# Nanobody substitutions against a Mailhella response regulator

Target, a response regulator from Mailhella: MEALVITPRPDFWDALRPAFAAHEASLRCVPTLEEGYALLRTSRFDLALLDLDVDTDALRKAAIGVLSINAMVNMASVCGMGEEKFHSAMEGLGLIMDLPRTPDEADIGRLLEALRVIMG

Starting nanobody, numbered sequentially along the chain: QVQLVESGGGLVQAGGSLRLSCAVSGRYSSLSAMGWFRQAPGKEREFVAGIFLSVDITYVADSAKGRFTISRDNAKNSVYLQMDSLKPEDTALYYCAAAEKPVSSLFGQPRGYDYWGQGTQVTVSS

Here is the predicted structure of the unmutated complex.
């Protein structure tokens, strides 16, 4: 299981690599949407994590960009926008969940267990 | 709560065209994705094309890419599959399917869909 993480804070995600490894998952970080889209066109990922420091309109556009490249990749956001706002802004795009802005090991475990059930 | 009815199947010569329709009755607004699947005798049901309804993003299976187009008409609560340049290997029972909360990796798999039509037969003669 391999995750693409689009993030301006790769050191934060590097610290979470043991949590990913505990679920037999690895991650690859890229700093921009453009680099993320380029990798999605040329490589297979099971998950795209959108850790973007942007408003909900820009986050929605980023998710639409991922869907336009590969409708089969799973997506999650890292925004902590709250359940009501997440559903109103992002529902219908196939995102599996929204993580807190500073996710911990339990949040990663919850995400990857949900993904494992989906991928079955 | 949601029922799907396919139409537009039939017999056509190779190289010909058909347009399949899927009419949705019930809570169309609760659906986020729809897809077309097909099943030839003795084979597993396979994905043909799908659409994310909220954003009009479409995906067509490699076997049908360039020949088939999926579209929708929200005024008629319907989804269409335009099938051009038909081949004998396209012969199958075609199913419409719908999901309320799609998951991207299941978009191309039957288990990703909550509702199914009864299917419409497409037969392509050589």
């Amino acid at each position: 299981m391999e995750a693409l993480v689009i993030t301006p804070r790769p050191d934060f995600w590097d610290a979470l690599r043991p949590a990913f490894a505990a679920h037999e998952a690895s991650l690859r970080c890229v700093p921009t949407l453009e680099e993320g889209y380029a990798l999605l066109r040329t490589s297979r990922f099971d998950l795209a994590l959108l850790d973007l420091d942007v408003d909900t309109d820009a986050l929605r556009k980023a998710a639409i960009g991922v869907l336009s490249i590969n409708a089969m990749v799973n997506m999650a956001s890292v925004c902590g926008m709250g359940e009501e706002k997440f559903h109103s802004a992002m529902e219908g795009l196939g995102l599996i969940m929204d993580l807190p802005r500073t996710p911990d090991e339990a949040d990663i475990g919850r995400l990857l267990e949900a993904l494992r059930v989906i991928m079955g | 709560q949601v029922q799907l009815v396919e139409s537009g199947g039939g017999l056509v010569q190779a190289g010909g065209s058909l347009r399949l329709s899927c009419a949705v009755s019930g809570r169309y607004s609760s659906l986020s994705a729809m897809g077309w699947f097909r099943q030839a005798p003795g084979k597993e049901r396979e994905f043909v094309a799908g659409i994310f309804l909220s954003v009009d993003i479409t995906y067509v299976a490699d076997s049908a890419k360039g020949r088939f187009t999926i579209s929708r008409d929200n005024a008629k609560n319907s989804v269409y599959l335009q099938m051009d340049s038909l081949k004998p290997e396209d012969t199958a029972l075609y199913y419409c399917a719908a999901a309320e909360k799609p998951v991207s990796s299941l978009f191309g798999q039957p288990r990703g869909y909550d509702y199914w039509g009864q299917g419409t037969q497409v037969t392509v003669s050589s």

All structures and effects on binding described here are computed predictions, not laboratory measurements.

## 1. S32D/R111M

In the starting binder, Ser32 of CDR1 grazes target Gly92, and Arg111 of CDR3 hydrogen-bonds to the backbone of target Ile118. Relative to this parent sequence, S32D/R111M is predicted to make the interaction weaker.

The candidate has no reliable pose from which to read contacts. Methionine cannot donate arginine's hydrogen bond, and aspartate may be repelled by target Glu91, so either substitution could be responsible.

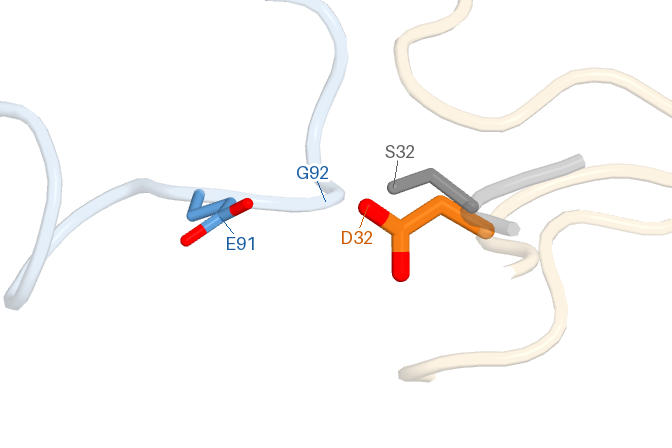
S32D near target Glu91 and Gly92, with the old side chain in gray, the new one in orange and target residues in blue. In every panel, a dashed line is a polar contact in that particular model; the description keeps to bonds found in a majority of the models.

## 2. I57N

Binder Ile57, in CDR2, rests against Ile64 and Leu67 on a target helix. The I57N variant is expected to show weaker binding than the parent sequence.

Its placement on the target is uncertain. Asparagine is similar in size to isoleucine but polar, and probably gains little from giving up water to face hydrophobic side chains.

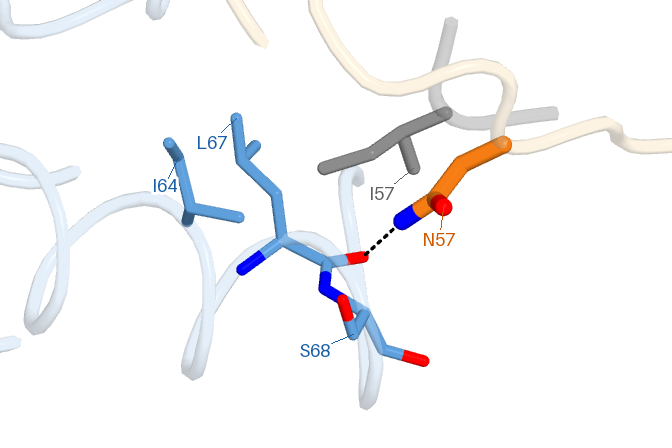
I57N beside target Ile64, Leu67 and Ser68.

## 3. S54K/L106R

Binder Ser54, in CDR2, lightly brushes target Arg60, Gly92 and Leu93, while Leu106 in CDR3 lies against target Ile118. The S54K/L106R form is predicted to perform better than the parent sequence, and becomes the new parent.

Lys54 now leans on target Gly92. Arg106 keeps the contact with target Ile118 and adds hydrogen bonds to the backbone of Val117 and Ile118. Arginine plausibly suits this helix end because its long stem can pack while its tip reaches exposed carbonyls, but the gain cannot be assigned to either substitution alone.

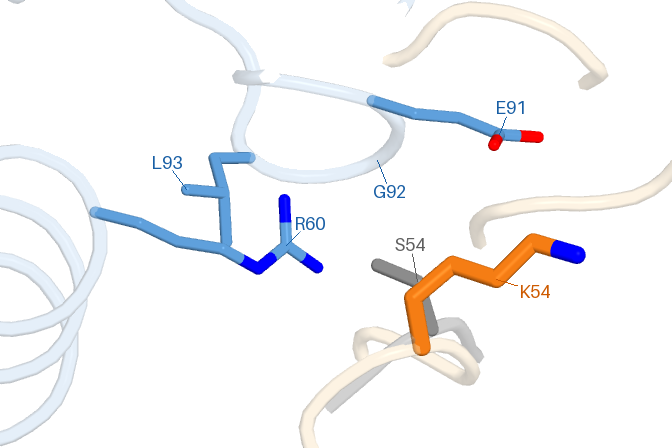
S54K with target Arg60, Glu91, Gly92 and Leu93.

## 4. S32F

In the new parent sequence, binder Ser32 sits against target Gly92. Relative to that parent, S32F makes the modelled interaction neither stronger nor weaker, and is not kept.

The ring reaches target Leu93 as well as Gly92. Binder Ser104 gains a hydrogen bond to the backbone of target Gly94 but loses its bond to Val73 and its contact with Met72, while binder Val103 leaves target Ile118. The gains and losses appear to cancel.

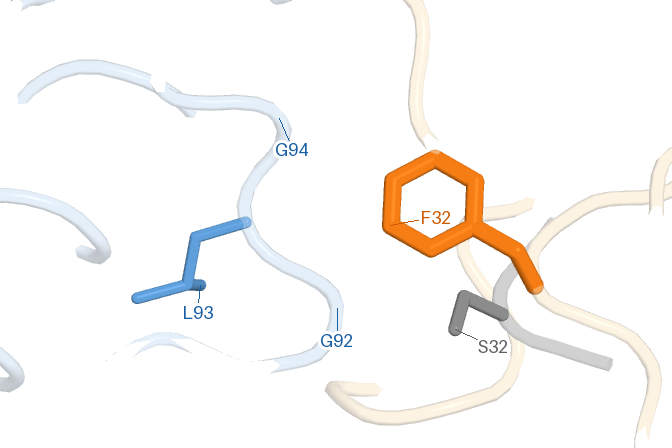
S32F next to target Gly92, Leu93 and Gly94.

## 5. S32R

The same binder serine, touching target Gly92, becomes arginine. The S32R variant is expected to bind much more weakly than the parent sequence.

No dependable pose emerges. Since phenylalanine is tolerated here, size alone is an unlikely cause. Burying a charged group against the target loop may be costly, even with acidic Glu91 in that loop.

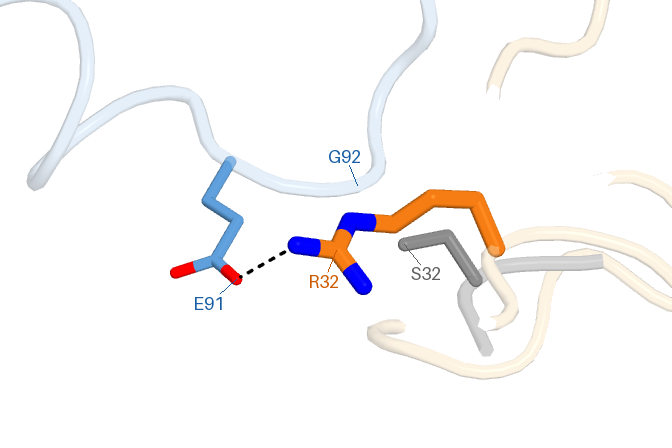
S32R near target Glu91 and Gly92.

## 6. P102S

Binder Pro102, in CDR3, makes only glancing contact with target Gly92 and Gly94. In the prediction, the P102S form performs on a par with the parent sequence, which stays in place.

Serine just brushes target Gly94. Neither the proline ring nor its restraint on the backbone seems essential in this setting.

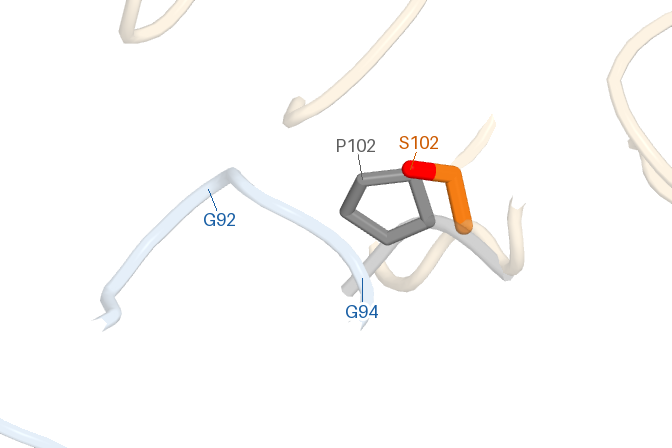
P102S with target Gly92 and Gly94.

## 7. R106F

Binder Arg106 lies against target Ile118 and hydrogen-bonds to the backbone of Val117 and Ile118. Relative to the parent sequence, R106F makes the predicted interaction weaker.

Phenylalanine still touches target Ile118 but cannot supply the hydrogen bonds. This suggests that arginine's polar tip contributes something that hydrophobic contact alone does not replace.

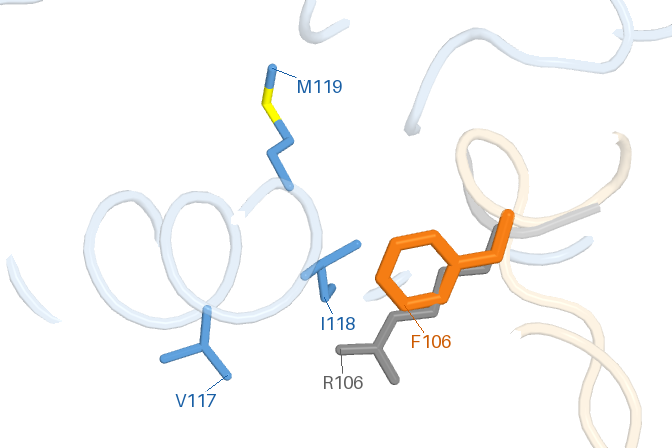
R106F beside target Val117, Ile118 and Met119.

## 8. S32N/S104I

Binder Ser32 touches target Gly92, while Ser104 in CDR3 sits against target Met72 and hydrogen-bonds to the backbone of Val73. The S32N/S104I variant is expected to show far weaker binding than the parent sequence.

The candidate cannot be placed with confidence. Isoleucine removes the bonding hydroxyl and adds branched bulk close to the target backbone, a plausible cause, though Asn32 may also contribute.

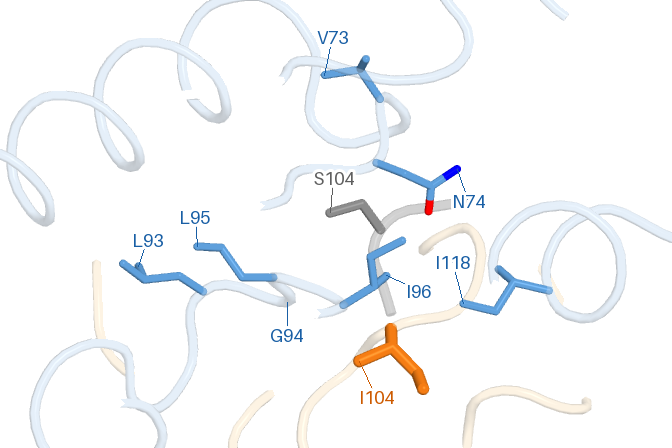
S104I, with the variant laid onto the earlier design's pose, among target Val73, Asn74, Leu93, Gly94, Leu95, Ile96 and Ile118.

## 9. V55N/G108N

Binder Val55, in CDR2, nestles against target Ile64 and Leu93, and Gly108 in CDR3 skims target Met72. The V55N/G108N form is predicted to perform far worse than the parent sequence.

There is no trustworthy pose to inspect. Asn55 would bring a polar amide to a hydrophobic patch, and Asn108 adds a side chain where the loop may need glycine's small size. The two effects cannot be separated.

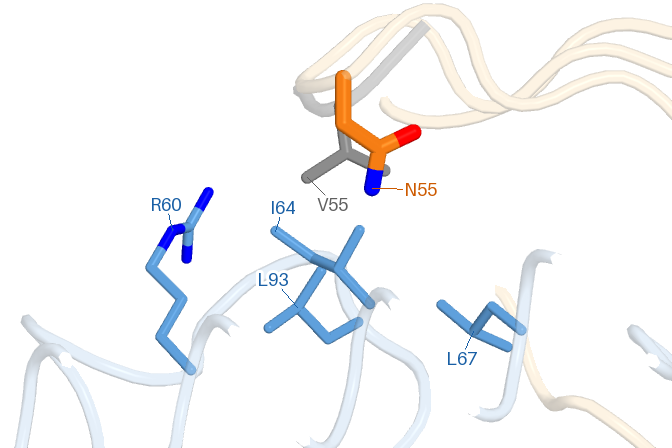
V55N with target Arg60, Ile64, Leu67 and Leu93.

## 10. I57V

Binder Ile57 now spans target Ile64, Leu67 and Ser68. Relative to the parent sequence, I57V leaves the computed interaction about as strong, and is not adopted.

Valine retains only the contact with target Leu67, and binder Ser104 no longer rests on target Met72. Taken with I57N, this suggests that hydrophobic character matters more at position 57 than full reach along the helix.

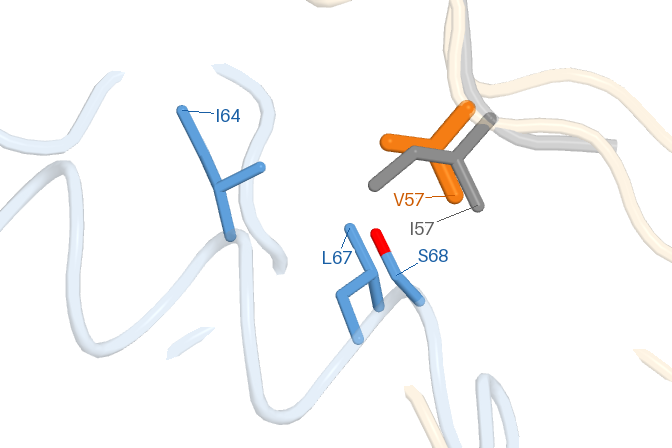
I57V beside target Ile64, Leu67 and Ser68.

## 11. S104F

This candidate changes only binder Ser104, which touches target Met72 and bonds to the backbone of Val73. The S104F variant is expected to bind far more weakly than the parent sequence.

No convincing pose is found, but here the loss belongs to position 104 alone. The ring probably needs more room than the site offers, and it cannot replace serine's hydrogen bond.

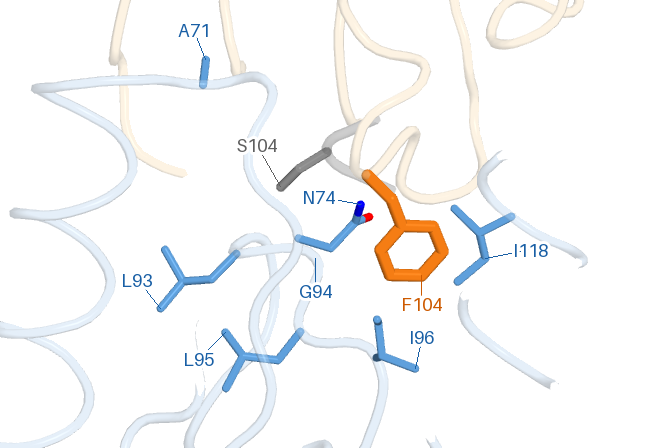
S104F among target Ala71, Asn74, Leu93, Gly94, Leu95, Ile96 and Ile118.

## 12. F52Y

Binder Phe52, in CDR2, lies against target Leu67 and Ala71, where the helix gives way to a loop. The F52Y form is predicted to perform far better than the parent sequence, and the substitution is carried forward with S54K/L106R.

Tyrosine preserves the ring's contacts and adds a hydrogen bond to the backbone of target Ala71. The ring seems already well placed to present a hydroxyl, so the bond likely comes at little cost to packing.

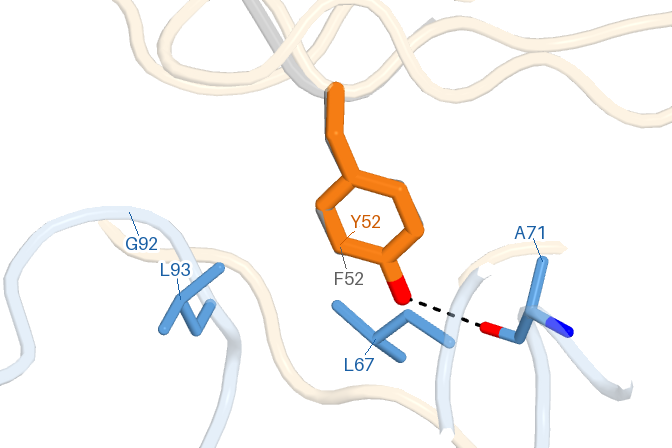
F52Y with target Leu67, Ala71, Gly92 and Leu93.

## 13. S32Y/S104L

In the updated parent sequence, binder Ser32 only grazes target Gly92, while binder Ser104 still touches target Met72 and bonds to the Val73 backbone. Relative to this parent, S32Y/S104L makes the predicted interaction much weaker.

Tyr32 settles on target Gly92, and Leu104 trades serine's contacts for packing against target Gly94 and Ile118. Binder Pro102 also meets Gly94, while binder Val103 loses Ile118. The new packing apparently fails to make up for what serine provides, consistent with S104F, although a cost from Tyr32 is not excluded.

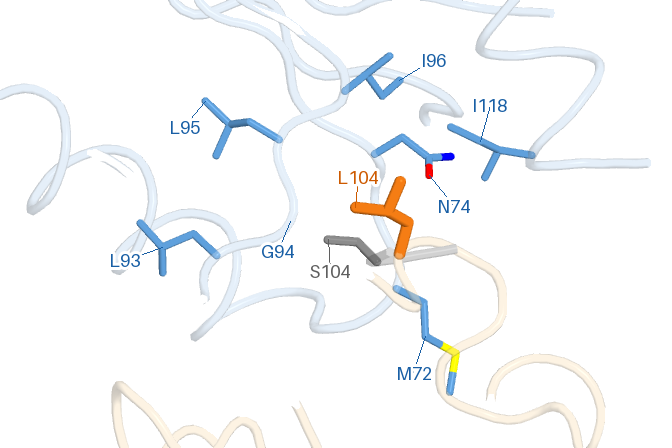
S104L among target Met72, Asn74, Leu93, Gly94, Leu95, Ile96 and Ile118.

## 14. Y59D/F107Y

Binder Tyr59 in CDR2 and Phe107 in CDR3 both press against target Ala71 and Met72. The Y59D/F107Y variant is expected to show much weaker binding than the parent sequence.

Tyr107 keeps those contacts, but Asp59 reaches only Ala71, and the backbone hydrogen bond between binder Ser105 and target Met72 disappears. Replacing an aromatic ring beside the methionine with a short acid is a plausible cause, though neither substitution is tested alone.

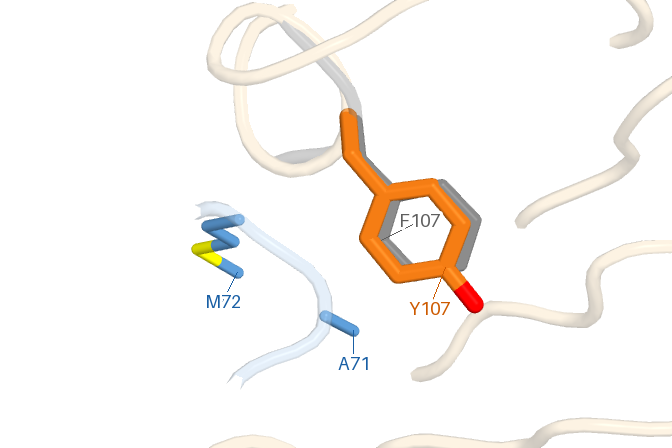
F107Y next to target Ala71 and Met72.

## 15. P102S/G108Y

Binder Pro102 lightly touches target Gly92 and Gly94, and binder Gly108 skims target Met72. In the prediction, the P102S/G108Y form performs far worse than the parent sequence.

Ser102 brushes target Gly94, and Tyr108 lies against Met72. However, the binder loses the framework contact of Phe47 with Met72, the packing of Tyr52 on Ala71, and the backbone bond from Ser105 to Met72. Since P102S alone is neutral in an earlier parent, crowding by Tyr108 is the likelier cause.

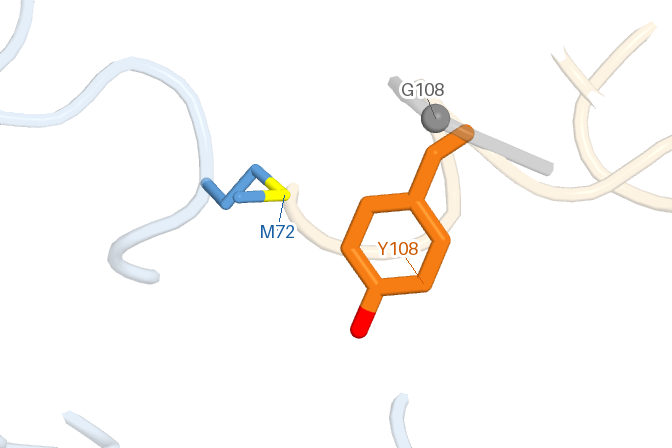
G108Y beside target Met72.

## 16. Q109R

Binder Gln109, in CDR3, has no lasting contact with the target. Relative to the parent sequence, Q109R makes the modelled interaction weaker.

Arg109 only just reaches target Met119, while binder Arg111 loses its hydrogen bond to the backbone of target Ile118. Another positive charge near binder Arg106 and Arg111 may push the latter out of position.

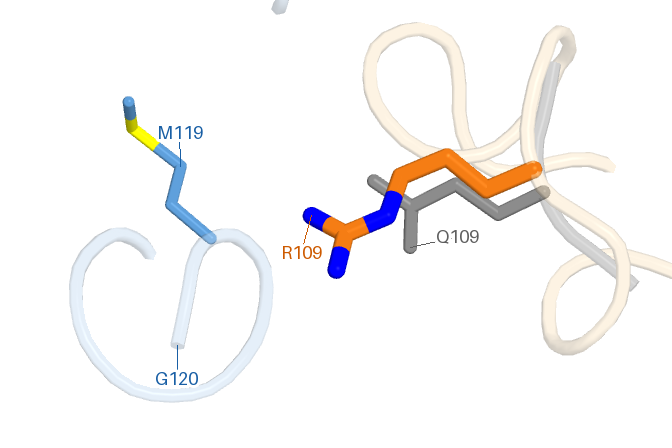
Q109R near target Met119 and Gly120.

## 17. G108Y/Q109R

This candidate replaces binder Gly108, which skims target Met72, and binder Gln109, which has no steady partner. The G108Y/Q109R variant is expected to bind far more weakly than the parent sequence.

Tyr108 covers target Ala71 and Met72, and binder Arg109 and Tyr59 gain hydrogen bonds to the target backbone at Met119 and Leu67, respectively. Yet binder Phe47 leaves Met72, and binder Tyr52 loses both its packing and its bond to Ala71. The drop exceeds that of Q109R alone, again suggesting that Tyr108 displaces contacts worth more than those it adds.

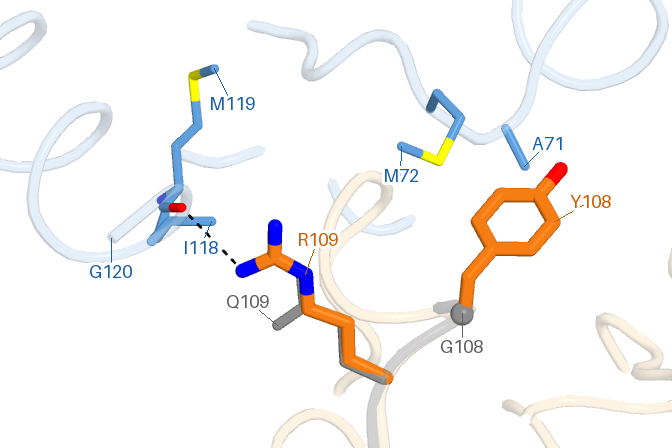
G108Y/Q109R with target Ala71, Met72, Ile118, Met119 and Gly120.

## The resulting design and what the target favors

The best design carries F52Y/S54K/L106R. It is predicted to bind far better than the starting nanobody, with moderate confidence in the modelled interface.

Final sequence: QVQLVESGGGLVQAGGSLRLSCAVSGRYSSLSAMGWFRQAPGKEREFVAGIYLKVDITYVADSAKGRFTISRDNAKNSVYLQMDSLKPEDTALYYCAAAEKPVSSRFGQPRGYDYWGQGTQVTVSS

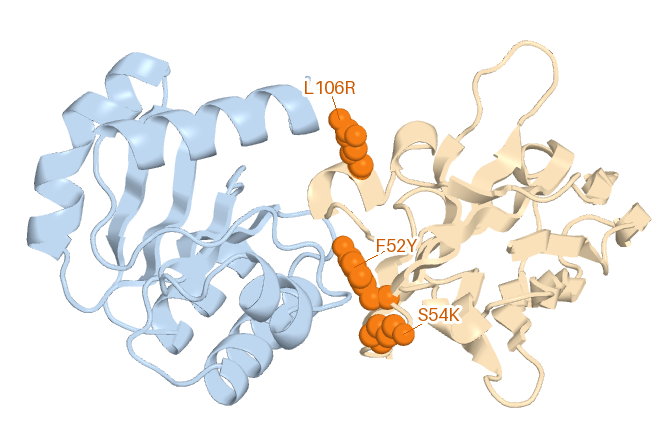
The whole final complex, with the target in pale blue, the binder in pale orange and side chains that differ from the start as orange spheres.

The predictions favor a binder that surrounds target Ala71 and Met72 with aromatic side chains, here Phe47, Tyr52, Tyr59 and Phe107. Hydrophobic residues at binder positions 55 and 57 cover the neighboring patch of target Ile64, Leu67 and Leu93, with isoleucine or valine acceptable at 57. Binder Val103 rests on target Ile118, and binder Lys54 on target Gly92, though their separate contributions are untested.

They also favor hydrogen bonds to the target backbone. Tyrosine at binder position 52, bonding to target Ala71, gives the clearest gain. In CDR3, the small Ser104 and Ser105 engage the target from Met72 to Asn74, while Arg106 and Arg111 reach the backbone of target Ile118.

On the binder, the predictions argue against bulky hydrophobic residues at 104, tyrosine in place of Gly108, asparagine at 57, phenylalanine at 106, and arginine at 32 or 109. Asparagine at 55 and aspartate at 59 are also suspect, though seen only in paired substitutions. Overall, they favor adding a hydrogen bond while leaving the existing packing intact.